# Shaping a minibinder against a Shewanella glycoside hydrolase

The binder covers a surface of helices and loops on a glycoside hydrolase family protein from Shewanella, where exposed leucines and a methionine lie among polar side chains, with charged residues nearby.

Target sequence: MAANVITLLNLEEGRKLKPYYCKEGFPTIGIGFRIGPKGAPLEHYTFELNDRTCNAWLASLVDELTEKTYRHPLINAAMCNCNHARQAVLLSMAYQMGLTGLGHFKQMLTAIADNRWTDAGHAMLDSLWALQTPERAERHCKQMVSGQWLKEYGGDYVG

Starting minibinder, 86 residues long: MATRRVKLNEAEIRELIAELRDSDPEYASFLERALSWKKRKGKHIRLLVAEVDEDGDVSFFAEDNDGELHPMPRSGAAADRILARA

Here is the predicted structure of the unmutated complex.
């Protein structure tokens, strides 16, 4: 299992190779890929994904998201000061909350841009995001602070 | 490039919580906990803010009593309810 953002997002978001209804009632496939209008019959979606296609679709979405981070000055400054493991955390948070939502983690982003990794971790855990998804937030905090890929994401770091 | 914000005060947040108990009970429970978040430290949530960007994507924030915005994960059910009110 290779340590990369695709591995990370598969763990955090889950993956399904057949069409399903997400919690909001939208036909969905893969890693939260919305494929139709709310309530549309799943029998209309007669295709499935294989692992390679699912990963390629996710990679395309991540590339698009990464390009958007360059347009947000504070996020871009943080991204430019991150290795791939730390960038994956930022991209994962943007995937979960949107780019605008990530942009409001001003204390975290500023700390990252200043090489203040412990401060960044504290800001991450002192949030409504951590209140809602505490285990995801703890994993991301460990990876952001250490700059290393967690074992859960295919790396060696246990924390 | 117009973005739109819809703001809900505490009473409206509690109405939203009640509406979500069937469609997204976990998010309803989270909103209840958010209203109590850090209350012992004198911090409480005044507003839930839903921001719609130019692509139609919705981002959620909570505004506390000091005016600070705290990002939150999204809920499609909550977004539907909030936007229907606007």
């Amino acid at each position: 299992m290779a340590a990369n953002v695709i591995t990370l997002l598969n763990l955090e978001e889950g993956r399904k190779l057949k069409p399903y209804y997400c919690k909001e009632g939208f036909p969905t496939i893969g890693i939260g890929f919305r494929i139709g209008p709310k309530g549309a019959p799943l029998e209309h979606y007669t295709f499935e994904l294989n692992d390679r296609t699912c990963n390629a679709w996710l990679a395309s979405l991540v590339d698009e998201l990464t390009e958007k981070t360059y347009r947000h000055p504070l996020i871009n400054a943080a991204m430019c000061n991150c290795n791939h493991a730390r960038q994956a955390v930022l991209l994962s948070m943007a995937y979960q909350m949107g780019l605008t939502g990530l942009g409001h983690f001003k204390q975290m982003l500023t700390a990252i841009a200043d090489n203040r990794w412990t401060d960044a971790g504290h800001a991450m855990l002192d949030s409504l995001w951590a209140l809602q998804t505490p285990e995801r937030a703890e994993r991301h905090c460990k990876q952001m602070v250490s700059g290393q890929w967690l074992k859960e994401y295919g790396g060696d770091y246990v924390g | 490039m117009a973005t739109r914000r819809v703001k809900l005060n505490e009473a409206e947040i509690r109405e939203l919580i009640a509406e979500l108990r069937d469609s997204d009970p976990e998010y309803a429970s989270f909103l209840e906990r958010a209203l109590s978040w850090k209350k012992r430290k004198g911090k409480h949530i005044r507003l839930l803010v839903a921001e719609v960007d130019e692509d139609g994507d919705v981002s959620f924030f909570a505004e506390d009593n000091d005016g600070e915005l705290h990002p939150m994960p999204r809920s499609g059910a909550a977004a539907d309810r909030i936007l229907a009110r606007a």

All structures and outcomes here are computed predictions, and none has been measured in an experiment. Each candidate is made from the current lead, which at first is the starting design. Edited residues always belong to the binder, and the partners they touch belong to the target.

## E26K, Y27F and P71E

In binder helix 2, Glu26 forms a salt bridge with target Lys23 and Tyr27 rests against Gln132, while Pro71 in strand 4 lies against Gly101, His104 and Phe105. What happens when all three change?

The combination is predicted to be severely damaging. No reliable bound arrangement emerges, so contacts cannot show which edit is responsible.

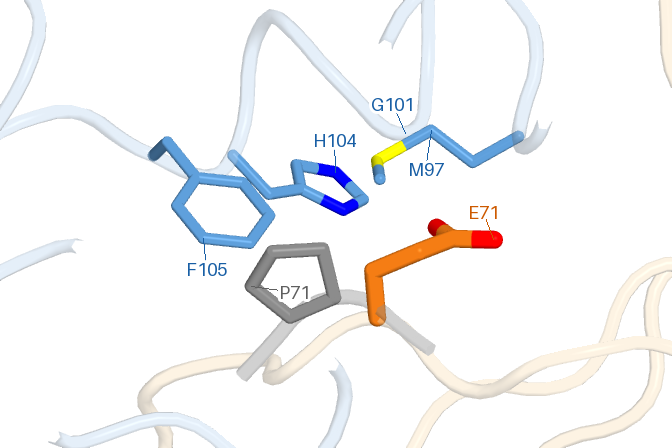
P71E is shown with the old side chain in gray, the new one in orange, and target Met97, Gly101, His104 and Phe105 in blue. In every panel, a dashed line is a polar contact in that particular model; some don't hold up in repeat predictions, and the text doesn't count them.

## A34N

Ala34 in helix 2 only grazes target Leu128 and Leu131. How does asparagine fare there?

It is expected to hurt. Asn34 meets Leu128 and hydrogen-bonds to Gln132, but binder Phe30 loses contact with both leucines. A polar amide may be a poor neighbor for this nonpolar patch.

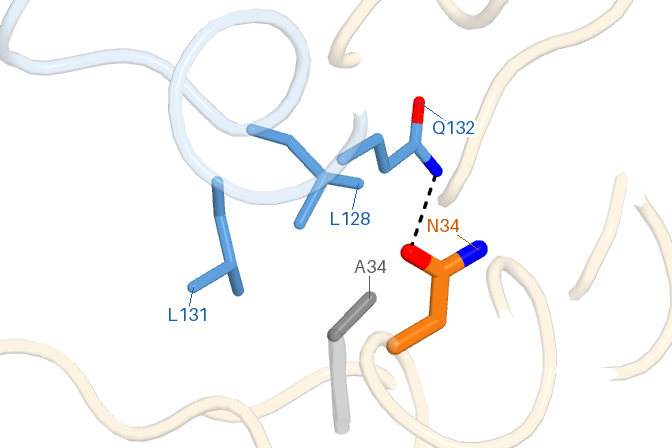
A34N appears beside target Leu128, Leu131 and Gln132.

## P73A

Pro73, in the loop after strand 4, touches target Gln96, Met97, Trp129 and Gln132. What follows from trading its ring for a methyl group?

The edit is expected to help greatly, and this candidate becomes the current lead. Ala73 keeps the Gln96 contact and hydrogen-bonds to Gln132 through its backbone. Proline has no backbone NH, so supplying that donor probably outweighs the lost packing.

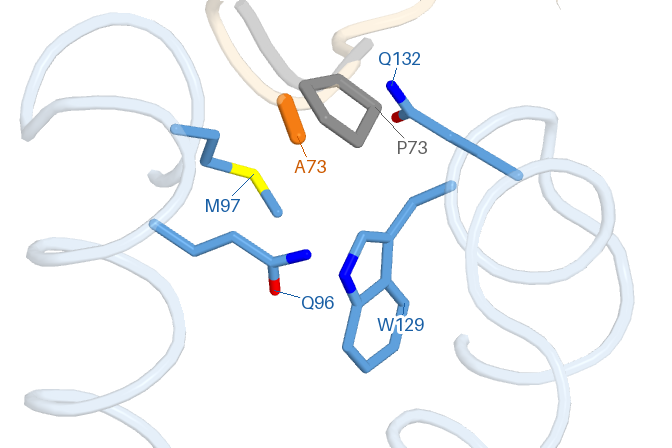
P73A is drawn with target Gln96, Met97, Trp129 and Gln132.

## G76E

Gly76 in helix 3 just brushes target Glu24. Does an acidic side chain make a difference?

It is predicted to be tolerated, with no clear gain, and is not kept. Glu76 forms a salt bridge with target Arg34, but exposed charge pairs often barely repay the cost of shedding water.

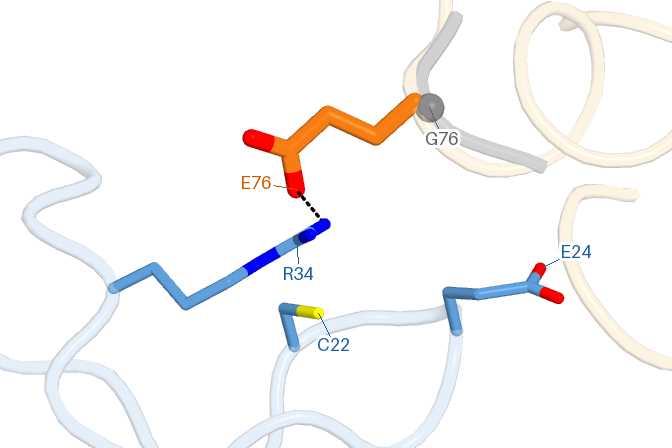
G76E is shown near target Cys22, Glu24 and Arg34.

## L69N, A73Q and G76E

Leu69 in strand 4 leans on target His104, Ala73 contacts Gln96 and Gln132, and Gly76 skims Glu24. What do three polar replacements bring?

Together they are predicted to be advantageous, and all enter the current lead. Asn69 hydrogen-bonds to His104, Gln73 adds a hydrogen bond to Gln96 while keeping the backbone bond to Gln132, and Glu76 engages Glu24 and Arg34. Binder Glu51 also gains a bond to His104. The richer polar network may explain the gain, though no single edit can take the credit.

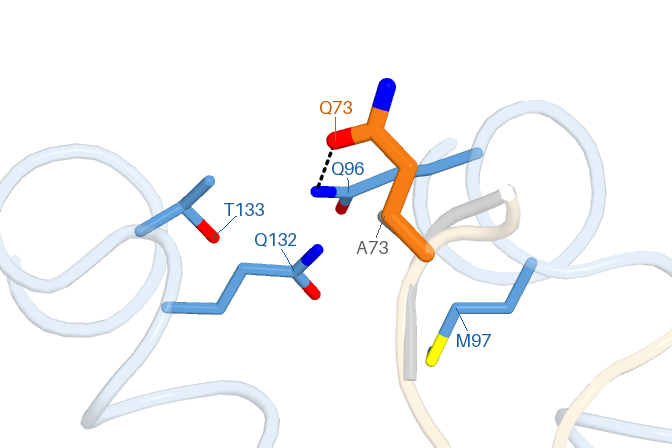
A73Q appears with target Gln96, Met97, Gln132 and Thr133.

## R5T, K38N and Q73H

Arg5 in strand 1 scarcely reaches target His104, the binder's loop residue Lys38 pairs with Asp126, and Gln73 bonds to Gln96 and Gln132. How does the design respond to replacing them?

This set is expected to hurt badly. Thr5 has no lasting contact, Asn38 loses the salt bridge, and His73 keeps the backbone bond but not the hydrogen bond to Gln96. Either lost interaction could contribute.

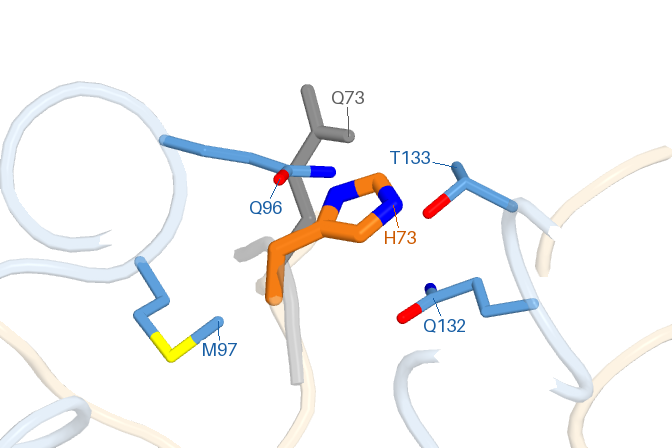
Q73H is drawn among target Gln96, Met97, Gln132 and Thr133.

## R33Y, P71N and Q73I

Arg33 in helix 2 bonds to the backbone of target Leu131, Pro71 sits against Gly101, His104 and Phe105, and Gln73 bonds to Gln96 and Gln132. What if polar and nonpolar character are redistributed here?

The result is predicted to be highly damaging. Asn71 gains hydrogen bonds to the target backbone, but Tyr33 and Ile73 offer only packing where their predecessors' side chains made hydrogen bonds. Binder Lys38 also loses Asp126. The new bonds apparently cannot cover these losses.

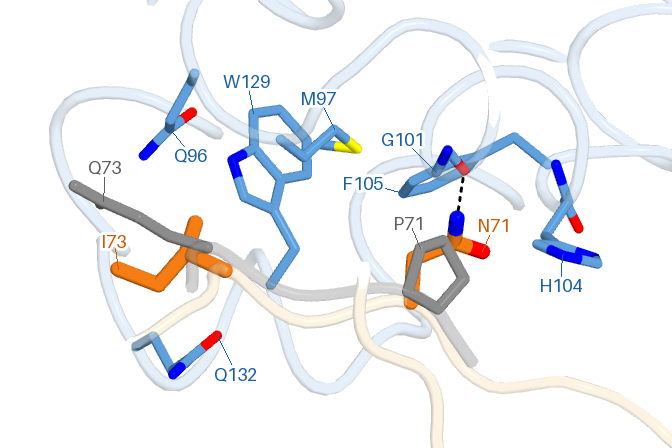
P71N and Q73I are shown with target Gln96, Met97, Gly101, His104, Phe105, Trp129 and Gln132.

## K38N, Q73T and D80E

Binder Lys38 pairs with target Asp126, Gln73 bonds to Gln96 and Gln132, and Asp80 in helix 3 lightly touches Phe26. Where do two shorter side chains and a longer acid leave the design?

They are expected to hurt. Glu80 finds the target's own Lys38, but Asn38 hardly reaches Asp126, and Thr73 hydrogen-bonds to Gln132 alone. The new salt bridge seems not to replace the bonds given up.

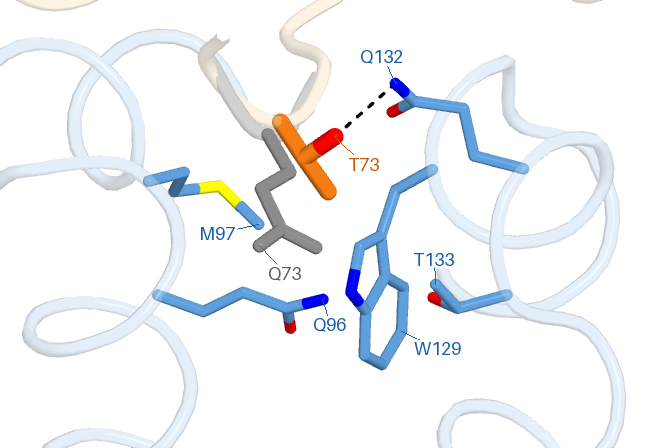
Q73T appears beside target Gln96, Met97, Trp129, Gln132 and Thr133.

## Y27M, N69K and Q73D

Tyr27 now only grazes target Gln132, while the side chains of Asn69 and Gln73 bond to His104 and Gln96, respectively. What comes of adding a methionine and two charges?

The edits are predicted to be tolerated, leaving the current lead in place. Met27 stays peripheral, Lys69 touches His104 without a hydrogen bond, and Asp73 preserves the bonds to both Gln96 and Gln132, which may be why little changes.

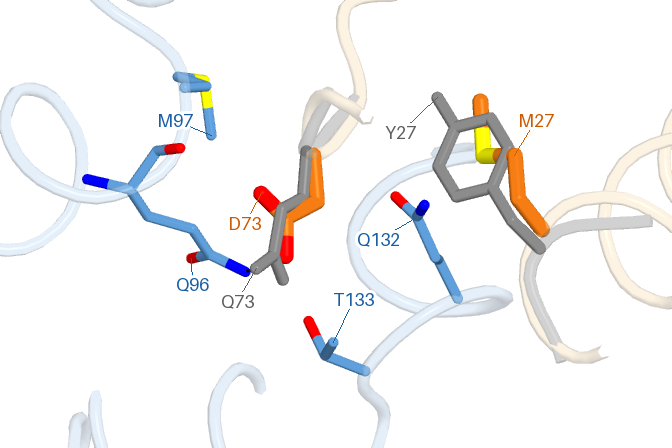
Q73D and Y27M are drawn with target Gln96, Met97, Gln132 and Thr133.

## R5E, A34M and D80N

Ala34 now rests on target Leu128, while Arg5 and Asp80 make glancing contact with His104 and Phe26. How do these three edits add up?

They are expected to help, and all are carried into the current lead. Met34 lies against Leu128, Asn80 hydrogen-bonds to Glu24, and Glu5 has no stable partner. Binder Arg74 gains contacts with Tyr95 and Met97. Flexible methionine plausibly suits the leucine, and a neutral amide the nearby acid, but their effects are not separated.

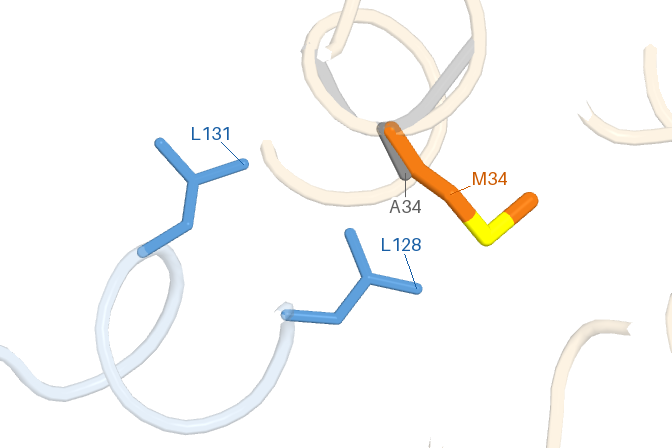
A34M is shown next to target Leu128 and Leu131.

## F30L, E54M and R81E

Phe30 in helix 2 presses on target Gln132, the loop residue Glu54 brushes Arg71, and Arg81 in helix 3 forms a salt bridge with Glu24. What is the effect of exchanging all three?

The exchange is predicted to be very damaging. Leu30 and Met54 keep similar contacts, but Glu81 loses Glu24. Binder Asp24 also gives up target Lys23 and sits near target Glu24. Poorer charge matching is a likely contributor.

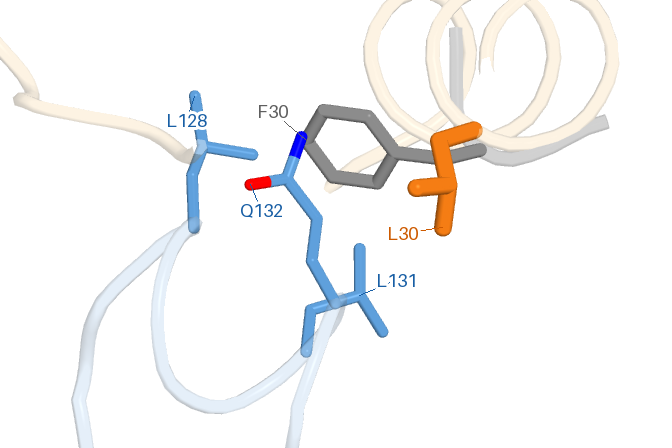
F30L appears with target Leu128, Leu131 and Gln132.

## R74Q

From its loop, Arg74 hydrogen-bonds to the backbone of target Tyr95 and Gln96 and lies along Met97. How does glutamine compare?

This edit is expected to hurt. Gln74 retains only a faint contact with Gln96, and binder Glu51 loses Thr100 and His104. Glutamine probably lacks the reach and the array of donors that let arginine engage those backbone carbonyls.

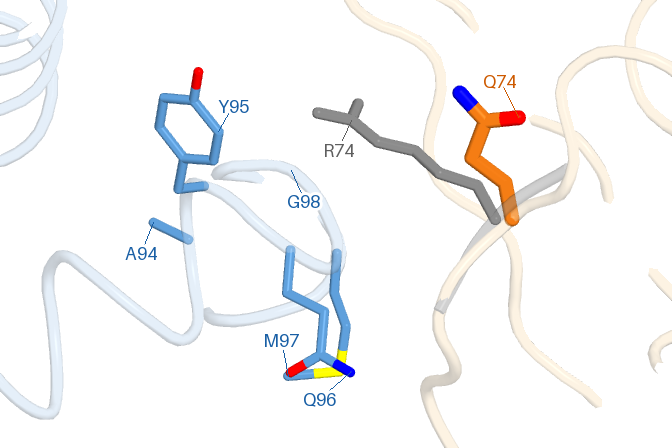
R74Q is drawn beside target Ala94, Tyr95, Gln96, Met97 and Gly98.

## M34F

Met34 in helix 2 sits against target Leu128. What does an aromatic ring do in its place?

Phenylalanine is predicted to be strongly damaging. It still touches Leu128, but nearby binder Lys38 loses its salt bridge with Asp126. The rigid ring may displace its neighbors, although its own contacts do not explain so large a drop.

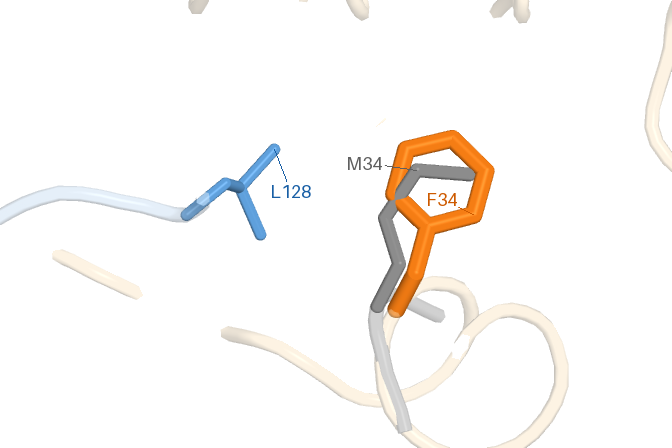
M34F is shown with target Leu128.

## M34L, K38M and S59N

Met34 touches target Leu128, and binder Lys38 pairs with Asp126. Ser59 in strand 3 meets Thr100 and bonds to the backbone of Met97 and Gly101. How does editing these sites together turn out?

It is expected to hurt severely, and no dependable pose is found. Removing the lysine's charge or crowding the serine's site could matter, but there are no contacts to confirm either idea.

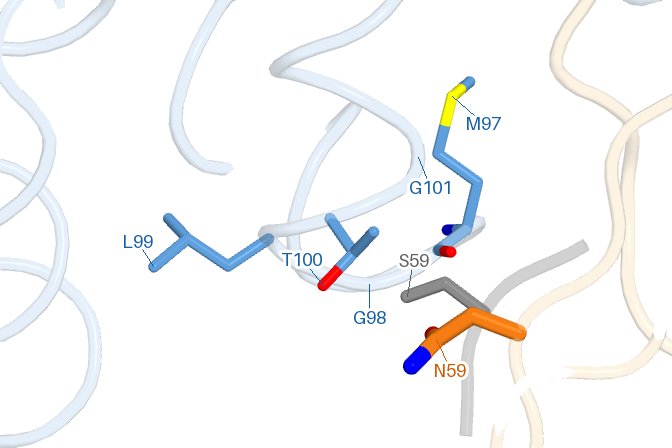
S59N appears alongside target Met97, Gly98, Leu99, Thr100 and Gly101.

## F30N, H70R and A77R

Phe30 contacts target Gln132, His70 in strand 4 contacts Leu128, and Ala77 in helix 3 contacts Glu24. What do an amide and two arginines change?

The trio is predicted to be highly damaging. Asn30 and Arg70 keep the same partners, and Arg77 gains a salt bridge with Glu24 but approaches the target's positive Lys38. Binder Trp37 loses Ser127 and Leu131. Repulsion and lost packing may outweigh the added bonds.

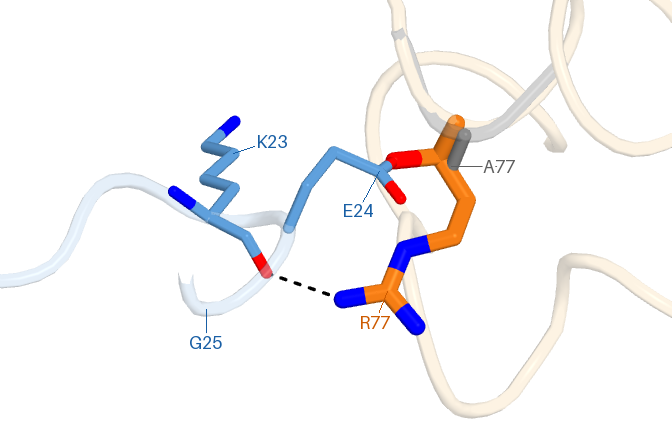
A77R is drawn near target Lys23, Glu24 and Gly25.

## What this target wants from a binder

The best design overall carries R5E, A34M, L69N, P73Q (by way of alanine), G76E and D80N. Together these edits are expected to help greatly relative to the start, and the interface is modelled with confidence.

Final sequence: MATREVKLNEAEIRELIAELRDSDPEYASFLERMLSWKKRKGKHIRLLVAEVDEDGDVSFFAEDNDGENHPMQRSEAAANRILARA

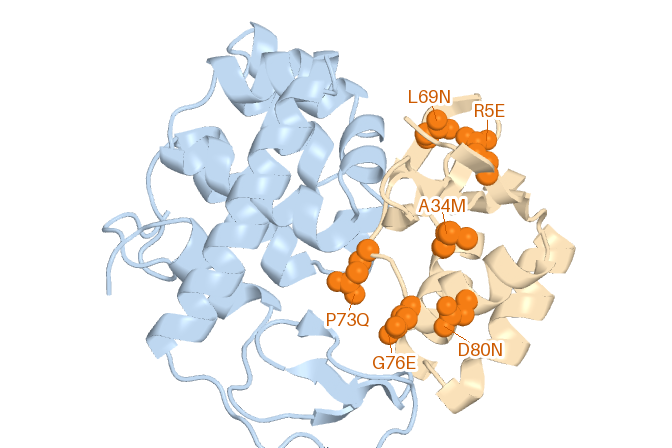
The final complex shows the target in pale blue and the binder in pale orange, with side chains that differ from the start as orange spheres.

The predictions favor a binder loop that hydrogen-bonds to the target. Position 73 does best with a backbone NH available to target Gln132, preferably with a side chain that bonds to Gln96, as glutamine and aspartate do. Position 74 favors arginine, which reaches the target backbone.

Around target Leu128 and Leu131, they favor packing from binder Trp37 and a flexible methionine at 34, where asparagine and phenylalanine are each expected to hurt. Along the binder's strands, the best design keeps a small Ser59 and a compact Pro71, with Glu51 and Asn69 as polar partners for target His104, though none of these is tested alone.

They also favor matched charges: binder Lys38 with target Asp126, binder Asp24 with target Lys23, and binder Arg81, accompanied by neutral Asn80, with target Glu24. Candidates that break these pairs or bring like charges together tend to fare worse, and an extra salt bridge does not by itself ensure a predicted gain.